# Designing a minibinder against a DNA repair methyltransferase

The target was methylated-DNA--protein-cysteine methyltransferase from Acinetobacter.

Target sequence: MQVPELFEMKVSSPVGNLRLIADDEALVAICWYDDCKTPYALHVYNHSDQHNILVQAKDELAQYFNHERQSFDVPTKFLFGTDFQKQVWRALCGIALGQTTSYGALATDIDRPKAVRAVATAIAHNPLSIIVPCHRVVGKQGDLRGFAGGLKNKQYLLDLEQV

Starting binder sequence: EDDFFEFRLEELREAQKKDELVYYIGLYYFGEDALRDYRRNKDPAAKEAMREALELAEESGFDNFEPWKELLEKIRKALQ

A model of the two together, with the target as the first chain:
């Protein structure tokens, strides 16, 4: 099993320190710096403050947190994910800034209305937090349920997007 | 939701045919999710999923990698 050569950058943000990971072509992960639990993250040995993809992602995140940007242009790639997981993550990208949906509605949108638990689990394993907007999926009663960065940070992102 | 773990295993079997990295990461998360669910509520389906994750990881040689060693130790303890 081969893991591609990956580069990382630490980025401070209002939701904590983020770990950005990229290959030569695209951003492949955003996670919380000290809590990145994906097994391929253990194979990242290259820090770079000048990697073009990482610099672009850093700048776009700064603009997003400063209300200067509503969508991201940085190239992204799903380095892993089953066909189902990628279907879910692509559906997340259809939720506009300032909008939310429910887990059940998202399952219906991908033609899997009986797979709500599997959808929720795929959302929890989203490799590209913030850019792939899993924080925009909430319980039917508006309850936050879960988020890789913690529920305080999920609420922060939702409040940020309401302005 | 009775078919939750079986659905995920079907996805992993298809991934196994195509992409070793997808299978490696997907099976890791499958095992981790099963362990968490079993610890939370002792779900018999989660227990069986842990057993399957252990068997598949050993068959694939994934138990030789550091993140897998830690996960599988936890799964073996939970299955005792």
């Amino acid at each position: 099993m081969q893991v591609p050569e990956l580069f990382e950058m630490k980025v401070s943000s209002p939701v904590g320190n983020l770990r950005l990971i990229a290959d030569d072509e695209a951003l492949v992960a955003i996670c919380w710096y000290d809590d990145c639990k994906t097994p391929y993250a253990l194979h990242v040995y290259n820090h770079s403050d000048q990697h073009n993809i990482l610099v672009q992602a850093k700048d776009e995140l700064a603009q997003y947190f400063n209300h200067e940007r509503q969508s991201f242009d940085v190239p992204t790639k799903f380095l892993f994910g089953t066909d189902f997981q990628k279907q879910v993550w692509r559906a997340l990208c259809g939720i506009a800034l300032g909008q939310t949906t429910s887990y059940g509605a998202l399952a219906t949108d991908i033609d899997r209305p009986k797979a709500v638990r599997a959808v929720a689990t795929a959302i929890a394993h989203n490799p590209l937090s913030i850019i792939v907007p899993c924080h925009r999926v909430v319980g039917k009663q508006g309850d936050l349920r879960g988020f890789a960065g913690g529920l305080k940070n999920k609420q922060y992102l939702l409040d940020l997007e309401q302005v | 939701e009775d078919d939750f773990f079986e659905f995920r295993l079907e996805e992993l079997r298809e991934a196994q045919k195509k992409d070793e990295l997808v299978y490696y990461i997907g099976l890791y998360y499958f095992g981790e999710d099963a362990l968490r669910d079993y610890r939370r509520n002792k779900d018999p389906a989660a227990k069986e999923a842990m057993r399957e994750a252990l068997e598949l990881a050993e068959e694939s040689g994934f138990d030789n990698f550091e993140p897998w060693k830690e996960l599988l130790e936890k799964i073996r303890k939970a299955l005792q």

All structures and effects on binding described here were computed predictions, not measurements.

## Trial 1

With binder Phe5 to Tyr and Glu32 to Ile, predicted binding resembled that of the parent, the best design so far. Phe5 had only grazed target Arg117, whereas tyrosine hydrogen-bonded to it. However, binder Glu1 lost its hold on that arginine, and Ile32 gave up a faint contact with target His125. Gains and losses may have cancelled, and neither replacement was kept.

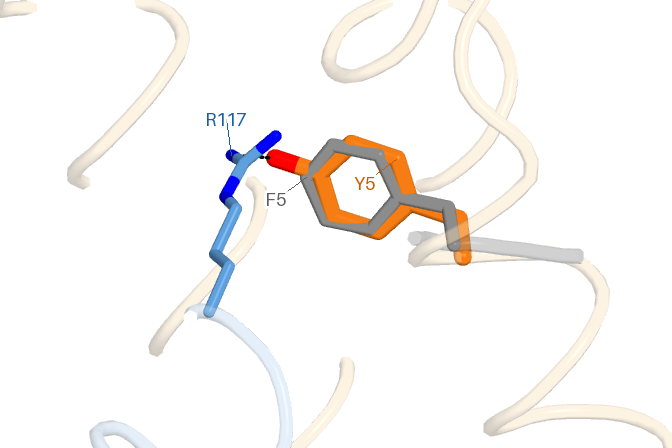
Binder Phe5 to Tyr beside target Arg117, with the old side chain gray, the new one orange and the target blue. The close-ups each come from a single predicted structure, whose polar contacts are dashed; the text goes by what most predictions agree on, which may be fewer bonds.

## Trial 2

The interface with binder Phe4 to Leu and Asp43 to Glu was predicted to be worse than the parent's. Phe4, in the first helix, had rested against target Arg117, Ala118 and Thr121. The smaller leucine no longer reached Thr121, and binder Glu1 lost its hydrogen bond to the Arg117 backbone. Binder Phe65 gained contact with target Met1, while loop position 43 made no lasting contact in either form. Losing the ring was a plausible cause, and the parent stayed.

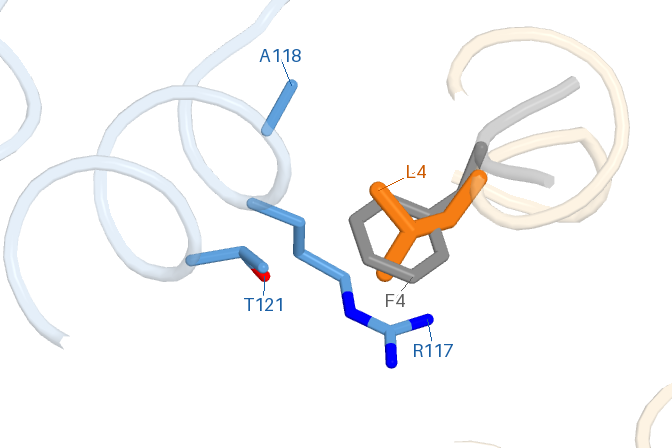
Binder Phe4 to Leu, with target Arg117, Ala118 and Thr121.

## Trial 3

Pairing binder Phe4 to Leu with Pro67 to Glu seemed, in the prediction, to hurt binding. Leucine again fell short of target Thr121, and binder Glu1 let go of target Arg117. In the fourth helix, Glu67 kept the proline's contact with target Leu42 but lost Pro39. The pair was rejected. Two setbacks sharing Leu4 suggested that this position needed a larger surface, although the replacement was never tried alone.

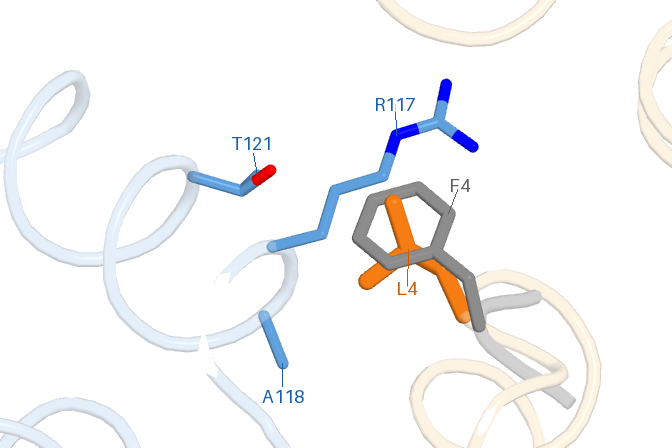
Binder Phe4 to Leu, shown against target Arg117, Ala118 and Thr121.

## Trial 4

With binder Phe5 to Tyr and Val22 to Ser, predicted binding went up. Ser22, in the second helix, preserved the valine's contacts with target Phe80 and Gly81 and added a hydrogen bond to the Gly81 backbone. A small hydroxyl side chain can satisfy exposed loop backbone in a way valine cannot. Tyr5 again bonded to target Arg117 as binder Glu1 lost contact with it. Since Tyr5 had brought no net gain in Trial 1, serine was the likelier contributor, though it was not isolated. Both replacements entered the new parent.

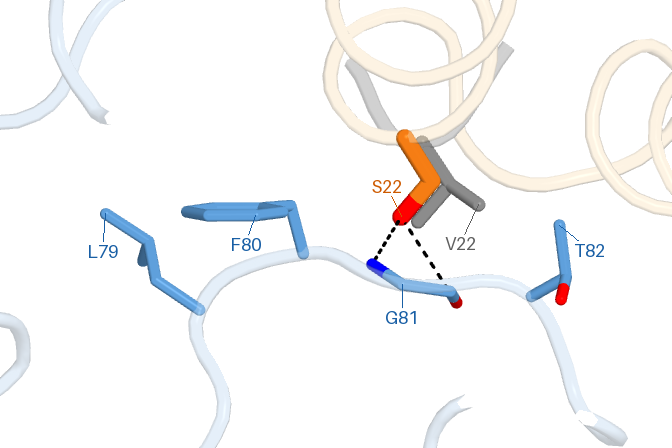
Binder Val22 to Ser, with target Leu79, Phe80, Gly81 and Thr82.

## Trial 5

A variant carrying binder Asp2 to Glu and Glu11 to Lys was expected to come out level with the parent. Lys11, in the first helix, still lay against target Thr82 and Phe84, but it lost the hydrogen bond to the Phe84 backbone and brought positive charge near Arg112. Binder position 2 lost a marginal contact with target Arg117. The contacts did not explain why these changes cost so little. Neither was kept.

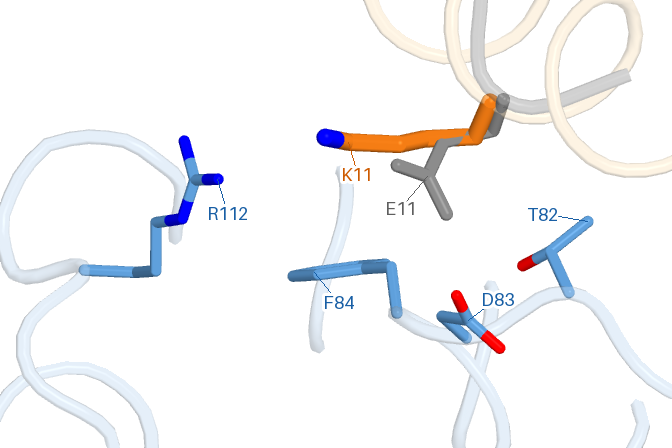
Binder Glu11 to Lys, with target Thr82, Asp83, Phe84 and Arg112.

## Trial 6

Introducing binder Leu21 to Thr and Tyr28 to Ala gave looser predicted binding. Leu21 had leaned on target Leu79; threonine instead touched Met1 and Phe80 and hydrogen-bonded to the Gln2 backbone. Nearby, binder Glu20 lost target Met1, and binder Ser22 lost target Phe80. Position 28 had no stable contact on either side of this comparison. Shrinking two side chains may have unsettled the second helix, and the parent was retained.

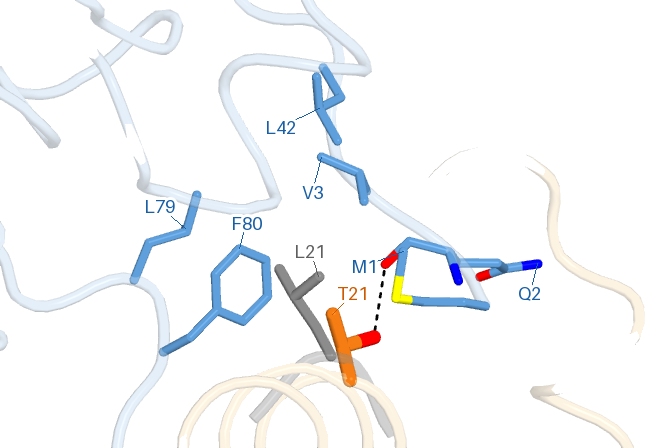
Binder Leu21 to Thr, with target Met1, Gln2, Leu79 and Phe80.

## Trial 7

Predicted binding with binder Asp19 to Leu and Glu20 to Ile trailed far behind the parent's. The contacts offered little explanation: position 19 still only brushed target Leu79, and position 20 still lay against target Met1. Asp19 sat in the loop just before the second helix, where aspartate often stabilizes a helix's first turn, so the cost may have arisen within the binder. Both replacements were discarded.

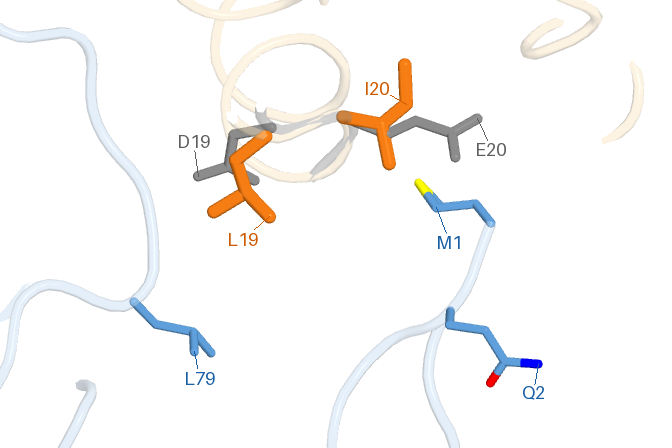
Binder Asp19 to Leu and Glu20 to Ile, with target Met1, Gln2 and Leu79.

## Trial 8

For binder Phe7 to Ile with Glu66 to Asp, the modelled interface was likely worse than the parent's. Phe7, in the first helix, had spanned target Phe84, Arg112 and Ala118, while isoleucine reached only Ala118. Asp66 lost a glancing contact with target Tyr40. The lost packing, the poorer fit of isoleucine or aspartate in a helix, or some combination could have been responsible. The parent stood.

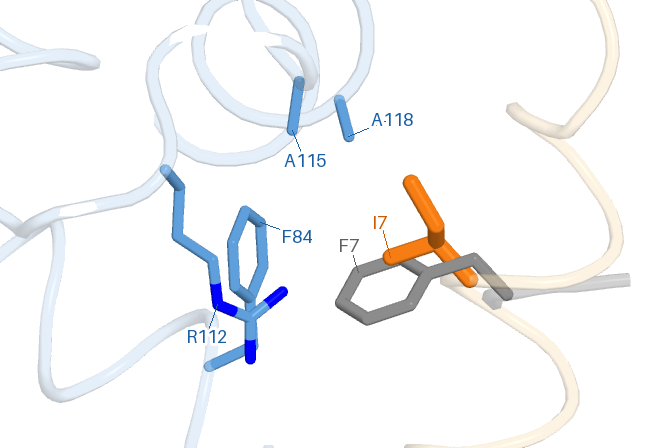
Binder Phe7 to Ile, with target Phe84, Arg112, Ala115 and Ala118.

## Trial 9

Binder Glu14 to Arg and Pro67 to Asn together seemed not to matter for predicted binding. Position 14 had no persistent target contact with either charge. Pro67 touched target Tyr40 in this comparison, and asparagine touched Leu42 instead, suggesting an adaptable edge of the interface. Neither replacement was carried forward.

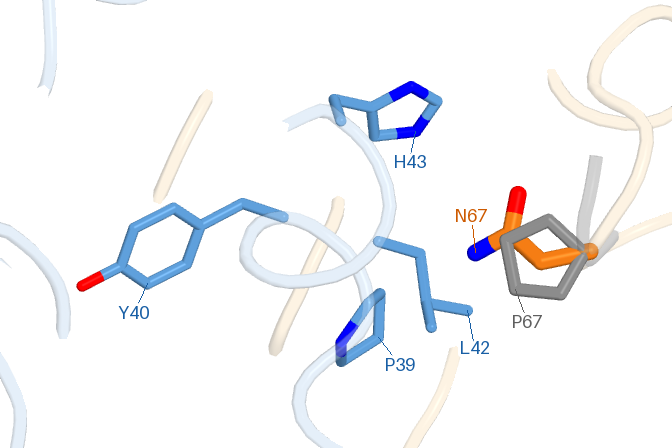
Binder Pro67 to Asn, with target Pro39, Tyr40, Leu42 and His43.

## Trial 10

With binder Phe4 to Gln and Leu21 to Met, predicted binding went down sharply. Gln4 stayed against target Arg117 and Ala118 but exchanged packing on Thr121 for a hydrogen bond. Met21 left target Leu79 for Met1, Ala41 and Phe80. Either replacement could have been responsible: as in earlier setbacks, position 4 had lost its ring and position 21 had lost Leu79. The new contacts evidently did not compensate, and the pair was dropped.

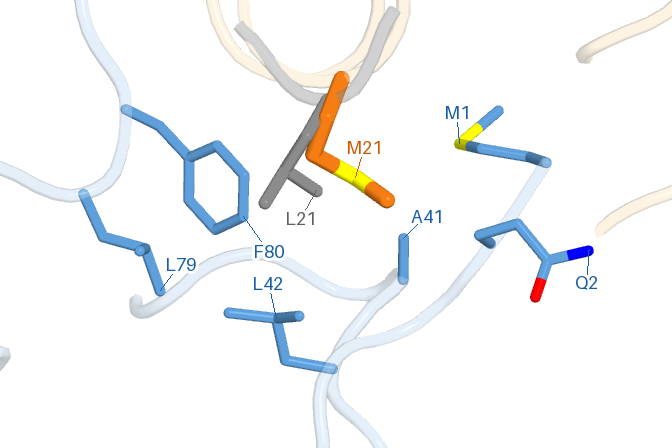
Binder Leu21 to Met, with target Met1, Ala41, Leu79 and Phe80.

## Trial 11

The variant with binder Leu21 to Phe and Glu32 to Val was expected to finish level with the parent. Phe21 retained target Leu79 and also reached Met1, Val3, Pro4, Tyr40 and Phe80. Binder Tyr24 gained a hydrogen bond to target His43, binder Ser22 lost its packing on target Gly81, and position 32 remained clear of the target. This largely nonpolar patch apparently accommodated a ring, but broader contact brought no net gain. The parent was unchanged.

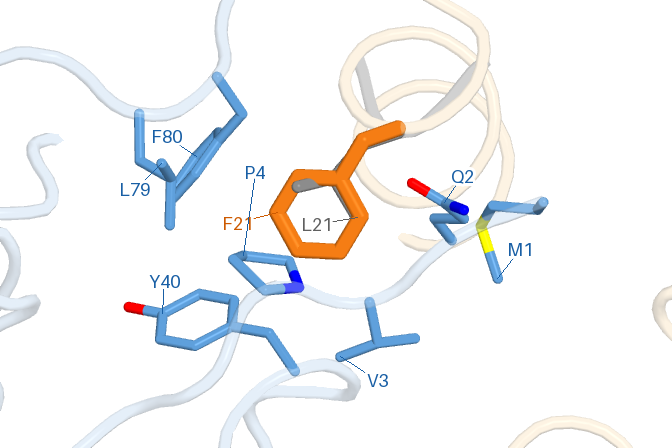
Binder Leu21 to Phe, with target Met1, Val3, Pro4, Tyr40, Leu79 and Phe80.

## Trial 12

Introducing binder Phe4 to Tyr and Tyr29 to Gln gave tighter predicted binding. Tyr4 kept the ring against target Arg117, Ala118 and Thr121 and added a hydrogen bond to Thr121. It thus combined the packing of phenylalanine with the polar contact seen for glutamine. In the second helix, Gln29 stayed against target His125 and traded a hydrogen bond to the Lys37 backbone for one to Gln85. Binder Asp33 also settled against target His125. The two contributions could not be separated, and both replacements passed into the new parent.

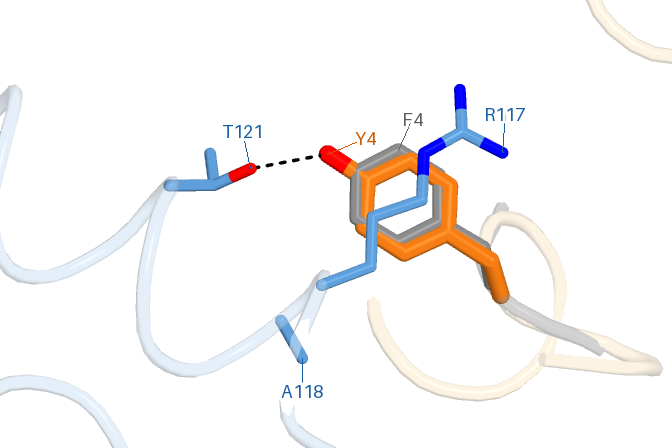
Binder Phe4 to Tyr, with target Arg117, Ala118 and Thr121.

## Trial 13

With binder Phe7 to Leu and Glu20 to Leu, predicted binding was much like the parent's. Leu7 gave up the ring's packing on target Phe84, Arg112 and Ala118, merely skimming Arg112 and Ala115. Leu20 still touched target Met1 but no longer bonded to its backbone. The ring therefore looked dispensable in this parent, so lost packing was a doubtful explanation for Trial 8. Neither replacement was adopted.

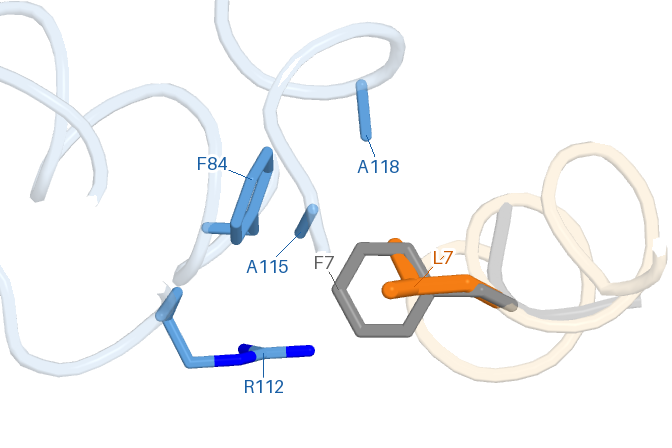
Binder Phe7 to Leu, with target Phe84, Arg112, Ala115 and Ala118.

## Trial 14

The modelled interface with binder Phe7 to Leu and Ile25 to Val was likely equal to the parent's. Leu7 again made only light contacts, here with target Arg112, Ala115 and Ala118. In the second helix, the shorter Val25 kept target Phe80 but lost Tyr40. Both sites apparently tolerated a smaller nonpolar side chain, and the parent stayed.

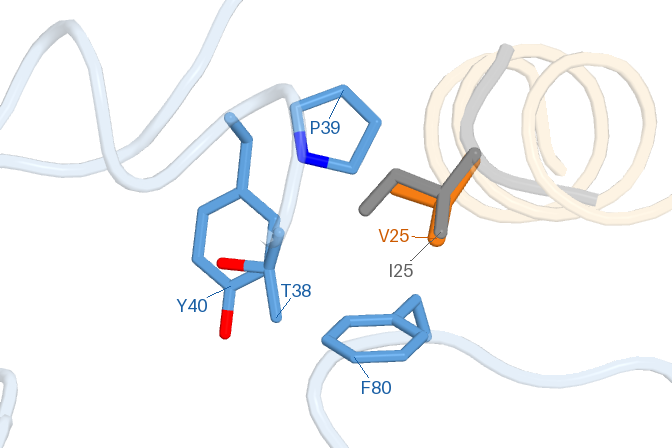
Binder Ile25 to Val, with target Thr38, Pro39, Tyr40 and Phe80.

## Trial 15

Binder Glu20 to Pro with Ile25 to Val appeared to make no difference to predicted binding. Pro20 kept contact with target Met1 without the backbone hydrogen bond, and Val25 this time reached both target Tyr40 and Phe80. Proline often fits a helix's first turn, which may explain its acceptance. Tolerance of leucine and proline here also cast suspicion on Asp19 to Leu in Trial 7, without proving it responsible. The pair was not kept.

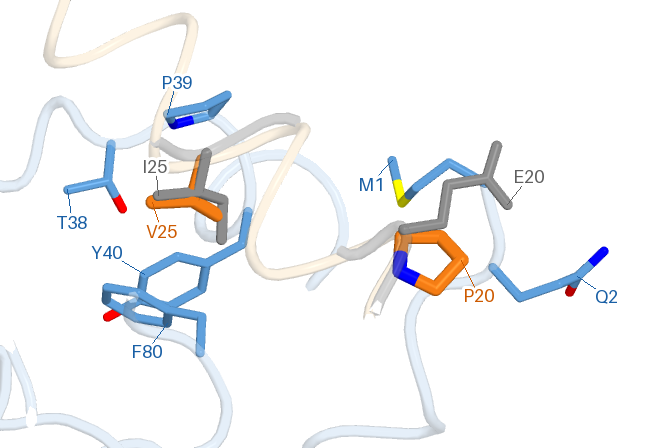
Binder Glu20 to Pro and Ile25 to Val, with target Met1, Pro39, Tyr40 and Phe80.

## The resulting design

The best design came from Trial 12 and carried Phe4 to Tyr, Phe5 to Tyr, Val22 to Ser and Tyr29 to Gln. Its interface was modelled with confidence, and it was predicted to bind better than the start.

Final binder sequence: EDDYYEFRLEELREAQKKDELSYYIGLYQFGEDALRDYRRNKDPAAKEAMREALELAEESGFDNFEPWKELLEKIRKALQ

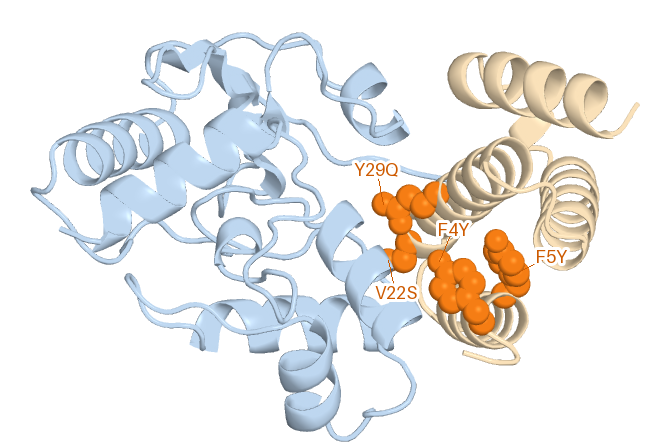
The final complex, with the target pale blue, the binder pale orange and the side chains that differ from the start as orange spheres.

## What the predictions favored

The binder's first two helices carried most of the interface. The predictions favored an aromatic ring at binder position 4 against target Arg117, Ala118 and Thr121, with tyrosine adding a hydrogen bond. The best design also placed Tyr5 at target Arg117, a small hydroxyl at position 22 by the Gly81 backbone, and Gln29 between target Gln85 and His125. All arrived in pairs, so their individual worth remained uncertain.

Nonpolar side chains suited the packing sites: leucine or phenylalanine at binder position 21 against target Leu79, isoleucine or valine at 25 against target Phe80, and phenylalanine or leucine at 7. Salt bridges from binder Lys18 to target Asp83 and binder Asp37 to target Arg117 persisted but were never tested.

The changes to avoid, each judged alongside another replacement, were removing the ring at binder position 4, putting threonine or methionine at 21 or isoleucine at 7, and making 19 and 20 hydrophobic together. Extra contacts alone did not reliably improve predicted binding.